# Mutational analysis of a minibinder against an MpsC domain protein

The target was the Na+-translocating membrane potential-generating system MpsC domain-containing protein from Planctomycetia.

Target sequence: MSEKGKNSEGAFQYLVGVLEEAVQEGADSVGLEREGGDLMVVQYSKRSGLAQGPVPKELEQALVDEIIHRAGLAHTSRGEIQIDLAGRDYRVIVDERDDWGESAFNLLLKKSTKRRK

Starting binder sequence: QDYRYLFLFVDGGVVDASRVPREESLRLAEELEAEVVRRGRRFPPPPGTRRAQVRAALRRLRAQ

A model of the two together, with the target as the first chain:
């Protein structure tokens, strides 16, 4: 019944899983790309890409909303998410694009350089 | 899903795209990258941006 709280948590866990796999596999960035009305997950490296998906349809909107919220994209198309991935702090630079009324994203994986206080 | 789509990028363009078994996908990507470096392969410039080319390749491969 409290579906927004559970969808948000599930969407964030999905996002973390996607990004951790990309980190472990050495990708530079992850694209969430629209194809045929689906949201596909694409890892980009210098000379190759690996794609999978689609994102499950029941999770897609919650995932989009979670990225917008965490990256602060309510009034801008670029933001960032500070996040722990596989035990290391990352600054994920998020670019949102409009694809015929549907959100798509590029998620650039940068190791964090900020010191903790 | 027991597969991924593997794309090979040369000069910023997609020059090969295939469906590969998931459990082989990282190994195959690494092998293809090493082969490109070793051979110094040259291809005609593909049309459009890399993102557009990836989307077109996904459309083709997913229709199979």
């Amino acid at each position: 019944m409290s579906e927004k709280g559970k969808n948000s948590e599930g969407a964030f866990q999905y996002l973390v899983g996607v990004l951790e796999e990309a980190v472990q596999e050495g990708a530079d960035s992850v694209g969430l790309e629209r194809e045929g009305g689906d949201l596909m997950v694409v890892q980009y490296s210098k000379r190759s890409g690996l794609a999978q998906g689609p994102v499950p349809k029941e999770l897609e909107q919650a995932l989009v909303d979670e990225i917008i919220h965490r990256a602060g994209l309510a009034h801008t198309s670029r933001g960032e998410i500070q996040i722990d991935l596989a035990g290391r702090d990352y600054r994920v630079i998020v670019d949102e694009r409009d694809d015929w009324g549907e959100s798509a994203f590029n998620l650039l994986l940068k190791k964090s350089t900020k010191r903790r206080k | 899903q027991d597969y991924r789509y593997l794309f090979l990028f040369v000069d910023g363009g997609v020059v090969d795209a295939s469906r590969v078994p998931r459990e082989e996908s990282l190994r195959l990507a690494e092998e293809l990258e090493a082969e490109v470096v070793r051979r110094g392969r040259r291809f005609p410039p593909p049309p459009g941006t890399r993102r557009a080319q990836v989307r077109a390749a996904l459309r083709r491969l997913r229709a199979q």

All structures and binding effects described here were computed rather than measured.

1. The binder was mutated from tyrosine 5 to phenylalanine, valine 37 to asparagine, arginine 55 to tyrosine and leucine 58 to valine. The original residues contacted target Ala51, Arg47, Arg34/Asp99 and Met40, respectively. Together, the mutations greatly impaired predicted binding, and the starting design was kept. No reliable complex emerged, possibly because Tyr55 could not replace the salt bridge to target Asp99.

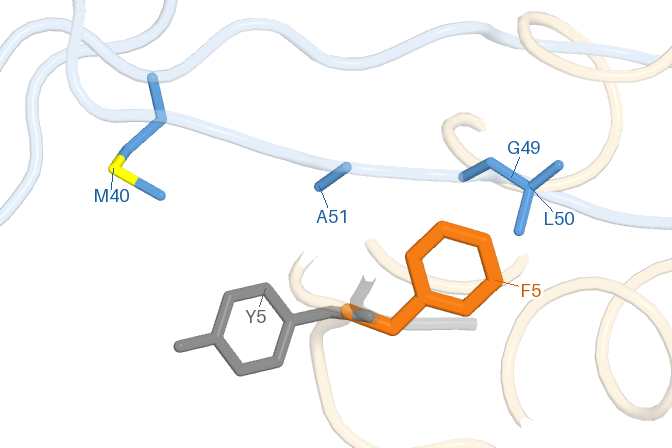
Tyrosine 5 (gray) to phenylalanine (orange), overlaid on the earlier pose near target Met40 and Ala51 (blue). These views use one predicted model apiece and draw its polar contacts as dashes; the text goes by what most predictions agree on, which may be fewer bonds.

2. This design changed glutamine 1 to asparagine, leucine 6 to phenylalanine, leucine 58 to glutamine and arginine 62 to asparagine. Gln1 had hydrogen-bonded to target Gly53, the leucines touched target Leu50 and Met40, and Arg62 paired with target Glu35 and Asp38. Much predicted affinity was lost relative to the start. The pose was uncertain, with lost charge pairing and nonpolar packing as possible causes.

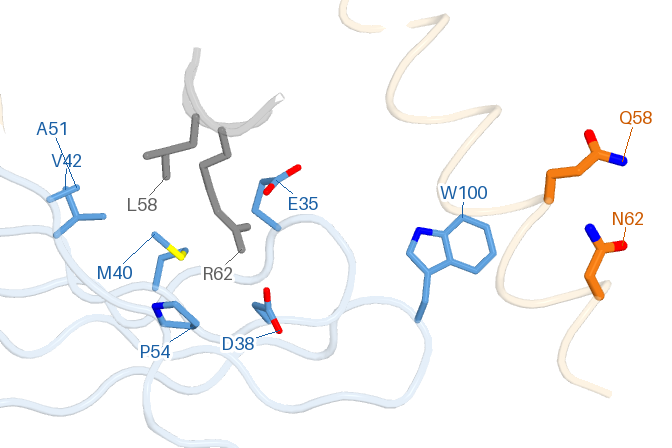
Arginine 62 to asparagine and leucine 58 to glutamine, overlaid on the earlier pose near target Glu35, Asp38 and Met40.

3. The mutations were phenylalanine 7 to aspartate, leucine 26 to methionine, valine 36 to threonine and arginine 62 to tyrosine. These positions had met target Gly49/Ala51, Glu25, Arg47 and Glu35/Asp38/Met40, respectively. The variant was predicted to be far less able to bind than the start. It could not be placed confidently; burying a charge at Asp7 may have contributed.

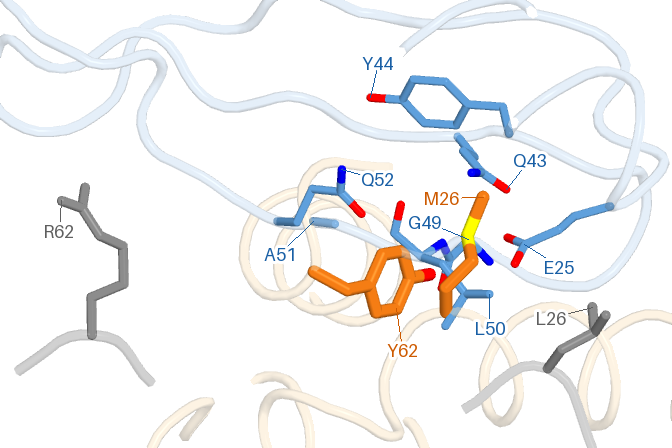
Arginine 62 to tyrosine and leucine 26 to methionine, overlaid on the earlier pose with target Glu25 and Leu50.

4. The first strand was changed from arginine 4 to tyrosine, phenylalanine 7 to tryptophan, leucine 8 to phenylalanine and phenylalanine 9 to tyrosine. Arg4 had formed salt bridges with target Glu21 and Glu25. The phenylalanines made backbone hydrogen bonds to target Gly49 and Arg47, and Leu8 grazed the latter. Modelled binding came out far weaker than for the start. No dependable pose remained, perhaps reflecting lost charge or crowding by larger rings.

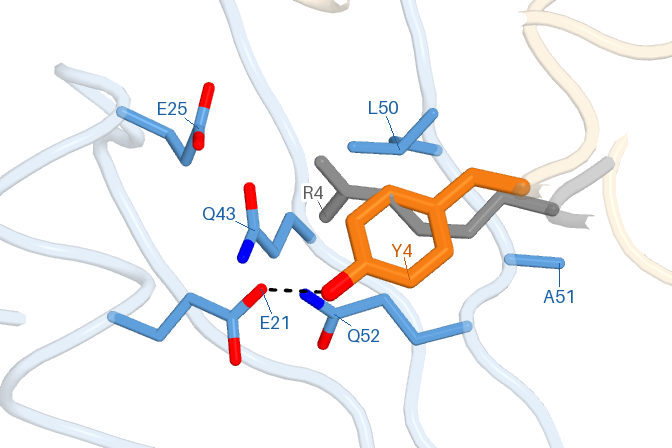
Arginine 4 to tyrosine, with target Glu21 and Glu25.

5. This design changed aspartate 16 to isoleucine and glutamate 33 to alanine. Asp16 had no persistent target contact, while binder Glu33 touched target Arg47 and hydrogen-bonded to target Ser48. With both in place, the binder was expected to bind better, and it became the best design so far. Ile16 stayed off the interface and Ala33 only grazed target Arg47, so their contacts did not explain the gain.

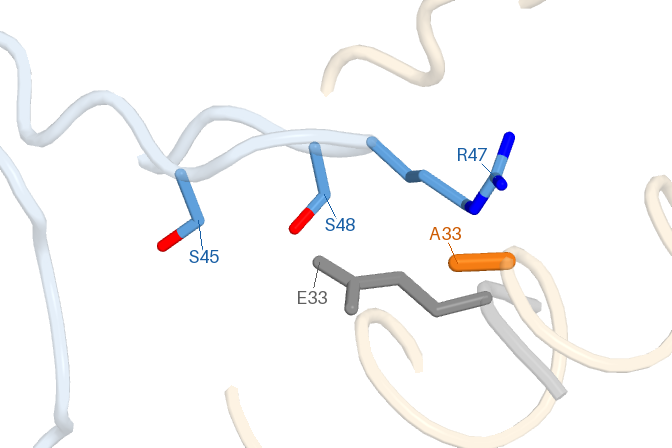
Glutamate 33 to alanine, with target Arg47 and Ser48.

6. Design 5 was mutated from leucine 26 to alanine, alanine 29 to proline, valine 54 to threonine and arginine 55 to lysine. The replaced residues had contacted target Glu25, Leu50, Val42 and Arg34/Asp99, respectively. The mutations severely impaired predicted binding. No clear binding mode emerged; proline, which lacks a backbone hydrogen-bond donor, may have disrupted the first helix.

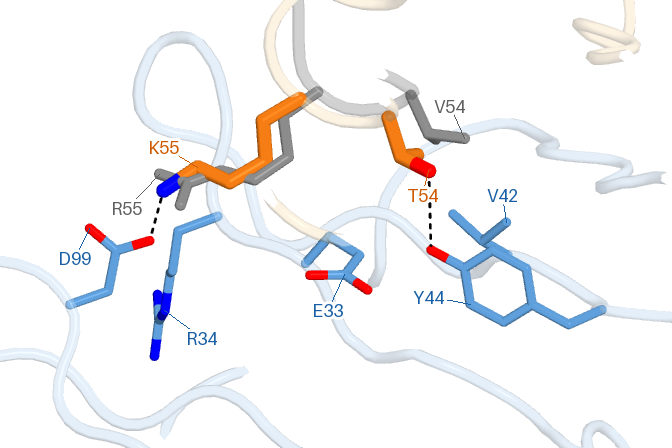
Arginine 55 to lysine and valine 54 to threonine, with target Arg34, Val42 and Asp99.

7. The mutations were glutamine 1 to tyrosine, phenylalanine 7 to tyrosine, serine 25 to valine and arginine 59 to aspartate. Their respective target partners had been Gly53, Gly49/Ala51, Leu50 (marginally) and Glu35. Computed affinity fell far below that of design 5. The complex was unresolved, although repulsion between Asp59 and target Glu35 was one plausible cause.

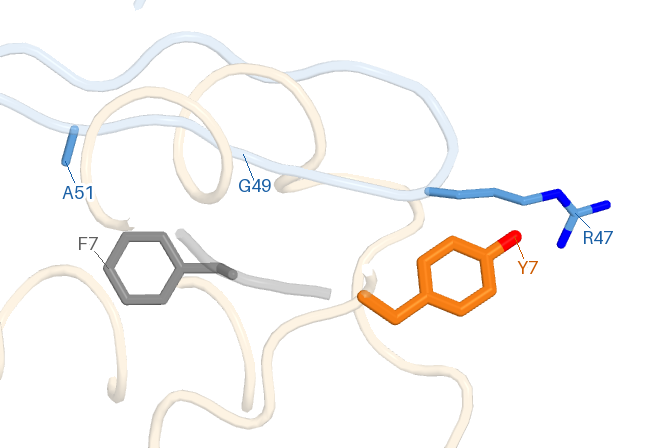
Phenylalanine 7 to tyrosine, overlaid on the earlier pose near target Gly49 and Ala51.

8. This design changed arginine 4 to alanine, valine 37 to phenylalanine, arginine 51 to glutamate and arginine 55 to glutamine. These positions had engaged target Glu21/Glu25, Arg47, Glu33/Arg97 and Arg34/Asp99, respectively. The variant was predicted to be much less able to bind than design 5. Ala4 still touched target Leu50 and Gln52, and Gln55 hydrogen-bonded to both former partners, but Phe37 disengaged and Glu51 only brushed target Glu33. Losing the salt bridges of Arg4 and Arg55 probably outweighed any relief of repulsion from target Arg97.

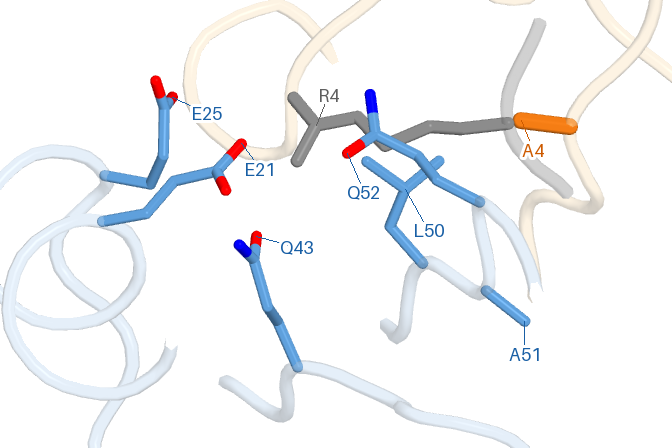
Arginine 4 to alanine, with target Glu21, Glu25 and Leu50.

9. The mutations were tyrosine 5 to phenylalanine, phenylalanine 9 to histidine, valine 37 to phenylalanine and arginine 62 to alanine. The original residues lay against target Met40/Ala51, Tyr44/Arg47–Gly49, Arg47 and Glu35/Asp38/Met40, respectively. Predicted binding came out far weaker than for the best design so far. Placement was unreliable, possibly because Ala62 could form no salt bridges and His9 offered a more polar ring.

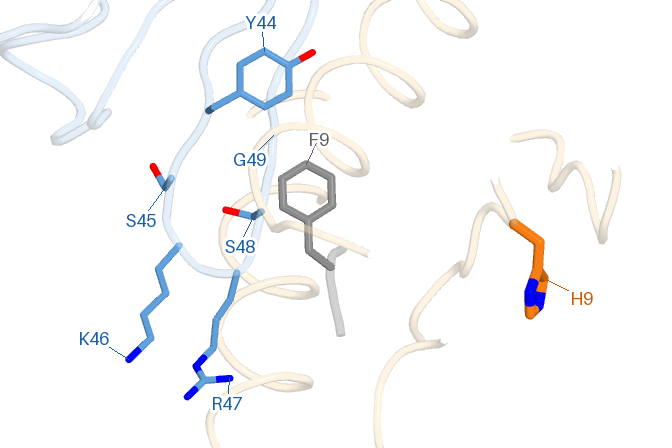
Phenylalanine 9 to histidine, overlaid on the earlier pose near target Tyr44 and Arg47.

10. The first helix was changed from glutamate 24 to alanine, serine 25 to threonine, leucine 32 to serine and alanine 33 to glutamate. Only Ser25 and Ala33 had reached the target, grazing its Leu50 and Arg47. This binder was expected to bind far worse than design 5. Ala24 brushed target Leu50, Thr25 met target Glu25, and the restored glutamate paired with target Arg47. However, salt bridges from Arg4 to target Glu25 and Arg22 to target Glu21 disappeared, suggesting an unfavorable shift of the helix.

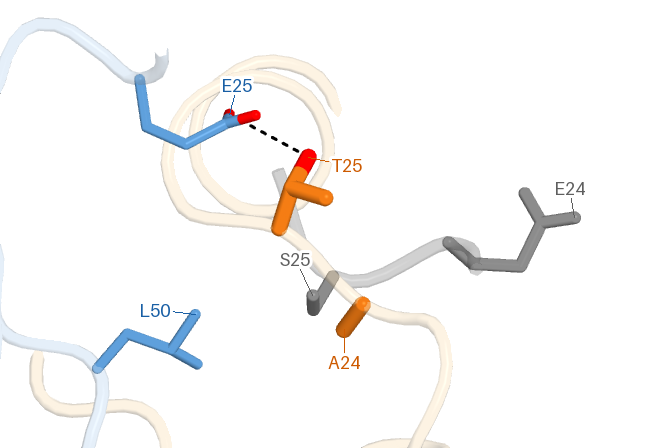
Serine 25 to threonine and glutamate 24 to alanine, with target Glu25 and Leu50.

11. This design changed leucine 8 to isoleucine, glycine 12 to aspartate, glutamate 24 to alanine and leucine 26 to arginine. Leu8 had skimmed target Arg47 and Ser48, Leu26 rested against target Glu25, and the others lacked lasting contacts. The mutations impaired predicted binding relative to design 5. Arg26 hydrogen-bonded to target Glu25, Gln43 and Ser45, but binder Gln1, Ala29 and Val37 lost contacts. Accommodating the arginine may have cost more than it returned.

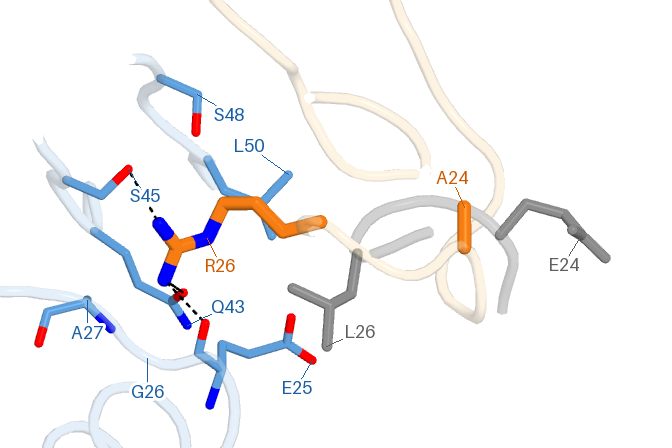
Leucine 26 to arginine and glutamate 24 to alanine, with target Glu25, Gln43 and Ser45.

12. The mutations were arginine 4 to valine and arginine 22 to tryptophan. Both arginines had paired with target Glu21, and Arg4 also with target Glu25. Much of the predicted affinity of design 5 was lost. No convincing pose was found, probably because neither replacement could complement this acidic patch.

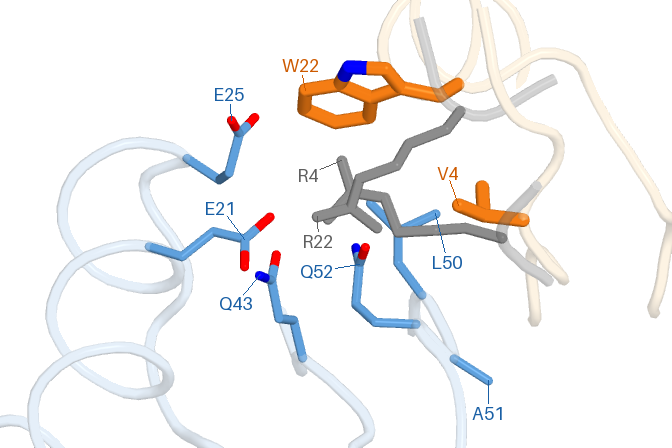
Arginine 4 to valine and arginine 22 to tryptophan, with target Glu21, Glu25 and Gln52.

13. This design changed arginine 4 to glutamine, leucine 6 to asparagine, arginine 55 to leucine and arginine 59 to proline. Their target partners had included Glu21/Glu25, Leu50, Asp99 and Glu35, respectively. The variant was modelled as far less able to bind than design 5. Its position was uncertain; removing positive charges and placing proline in a helix were both likely liabilities.

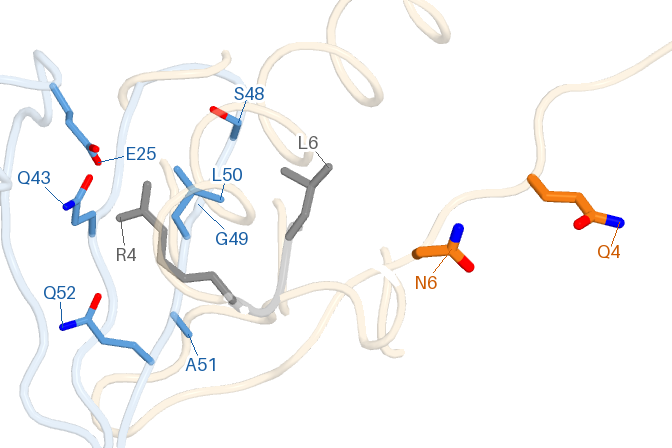
Arginine 4 to glutamine and leucine 6 to asparagine, overlaid on the earlier pose near target Glu25 and Leu50.

14. The mutations were leucine 26 to arginine and arginine 60 to glutamate. Leu26 had touched target Glu25, whereas Arg60 had no regular target partner. Computed binding came out weaker than for the best design so far. Arg26 kept that contact and hydrogen-bonded to the backbone of target Gln24, leaving the decline unexplained by contacts. Design 11 also hinted that Arg26 was unfavorable, but neither design isolated it.

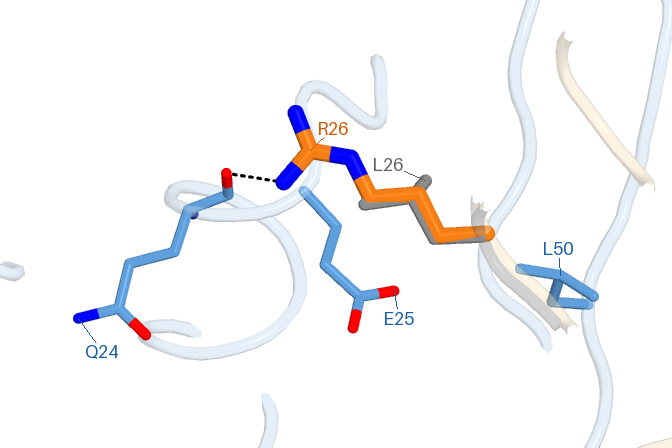
Leucine 26 to arginine, with target Gln24 and Glu25.

15. This design changed tyrosine 5 to phenylalanine, phenylalanine 7 to glycine, phenylalanine 9 to aspartate and arginine 55 to histidine. The aromatic residues had paired through their backbones with target Ala51, Gly49 and Arg47, while Arg55 bridged to target Asp99. The binder was expected to bind far worse than design 5. No trustworthy complex resulted, perhaps because removing the rings at positions 7 and 9 loosened the strand pairing.

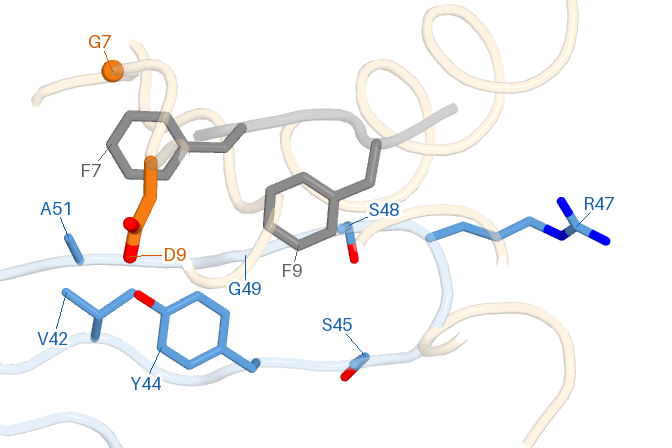
Phenylalanine 9 to aspartate and phenylalanine 7 to glycine, overlaid on the earlier pose near target Tyr44 and Gly49.

16. The mutations were tyrosine 5 to glutamine and phenylalanine 9 to tyrosine. Tyr5 had covered target Met40 and Ala51, and Phe9 target Tyr44 and Arg47–Gly49. When introduced into design 5, the pair greatly impaired predicted binding. The pose was undetermined; lost ring packing at position 5, a poorly accommodated hydroxyl at position 9, or both could have been responsible.

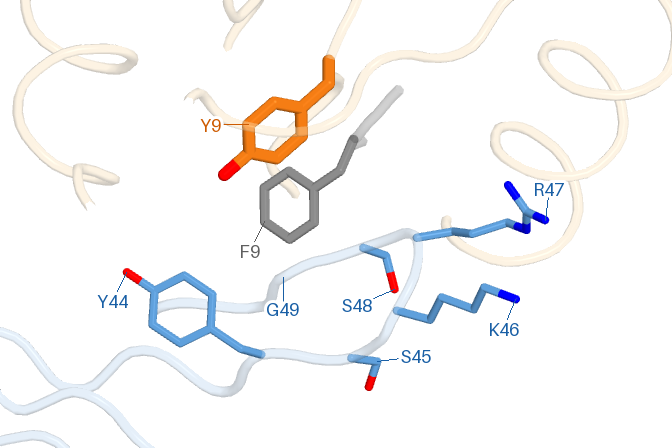
Phenylalanine 9 to tyrosine, overlaid on the earlier pose near target Tyr44 and Arg47.

17. This design changed leucine 8 to isoleucine, leucine 28 to isoleucine, valine 37 to alanine and threonine 49 to asparagine. Leu8 had grazed target Arg47 and Ser48, Val37 leaned on target Arg47, and the others lacked persistent contacts. Predicted affinity was gained over design 5, making this the best design so far. Ile8 kept its light contacts, Ala37 only brushed target Arg47, and Ala29 left target Leu50. These contacts did not explain the improvement, although isoleucine may have stabilized the first strand.

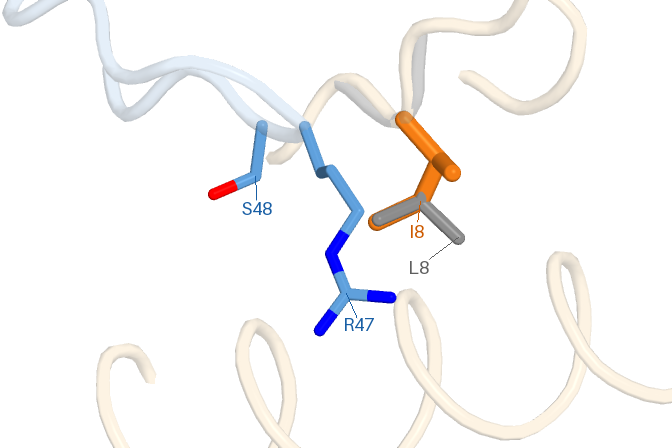
Leucine 8 to isoleucine, with target Arg47 and Ser48.

18. Design 17 was mutated from leucine 6 to isoleucine, arginine 22 to leucine, alanine 37 to isoleucine and arginine 50 to lysine. These positions had met target Leu50, Glu21/Gln52, Arg47 (lightly) and Tyr44, respectively. The variant was predicted to be less able to bind. Ile6, Ile37 and Lys50 lay against the same partners, but Leu22 only grazed target Gln52. Losing the salt bridge to target Glu21 was a likely cause.

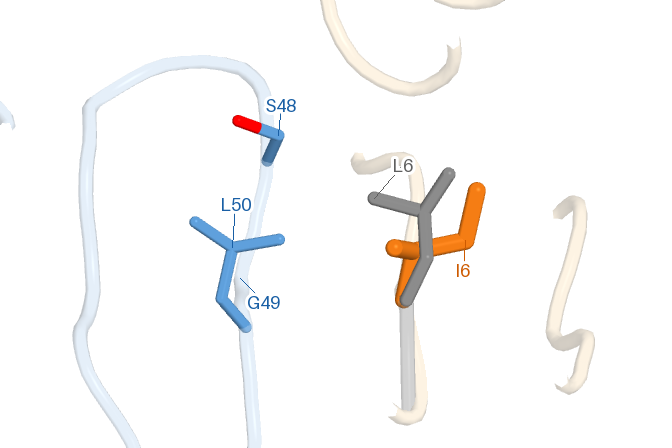
Leucine 6 to isoleucine, with target Gly49 and Leu50.

Design 17 was the best overall, with predicted binding far stronger than at the start. It carried Ile16 and Ala33 from design 5, together with Ile8, Ile28, Ala37 and Asn49.

Final binder sequence: QDYRYLFIFVDGGVVIASRVPREESLRIAEELAAEVARRGRRFPPPPGNRRAQVRAALRRLRAQ

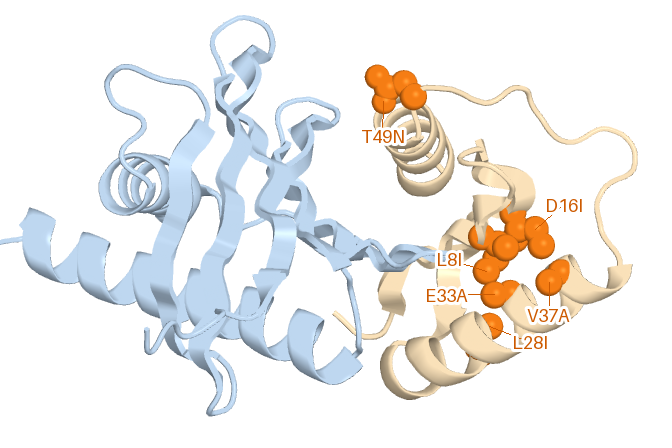
The final complex, with the target pale blue, the binder pale orange and side chains differing from the start as orange spheres.

The predictions favored a binder strand paired with the backbone of target Arg47, Gly49 and Ala51, bearing aromatic Tyr5, Phe7 and Phe9. Aliphatic residues at binder positions 6, 54 and 58 covered target Leu50, Val42 and Met40. Around them, binder arginines met acidic groups: Arg4 and Arg22 at the target's Glu21/Glu25 patch, Arg55 at its Asp99, and Arg62 at its Glu35 and Asp38. The predictions disfavored designs that replaced these arginines or aromatic residues, put proline in a helix, or carried Arg26. Gains came from mutations at the edge of the interface or outside it, although no mutation was tested alone.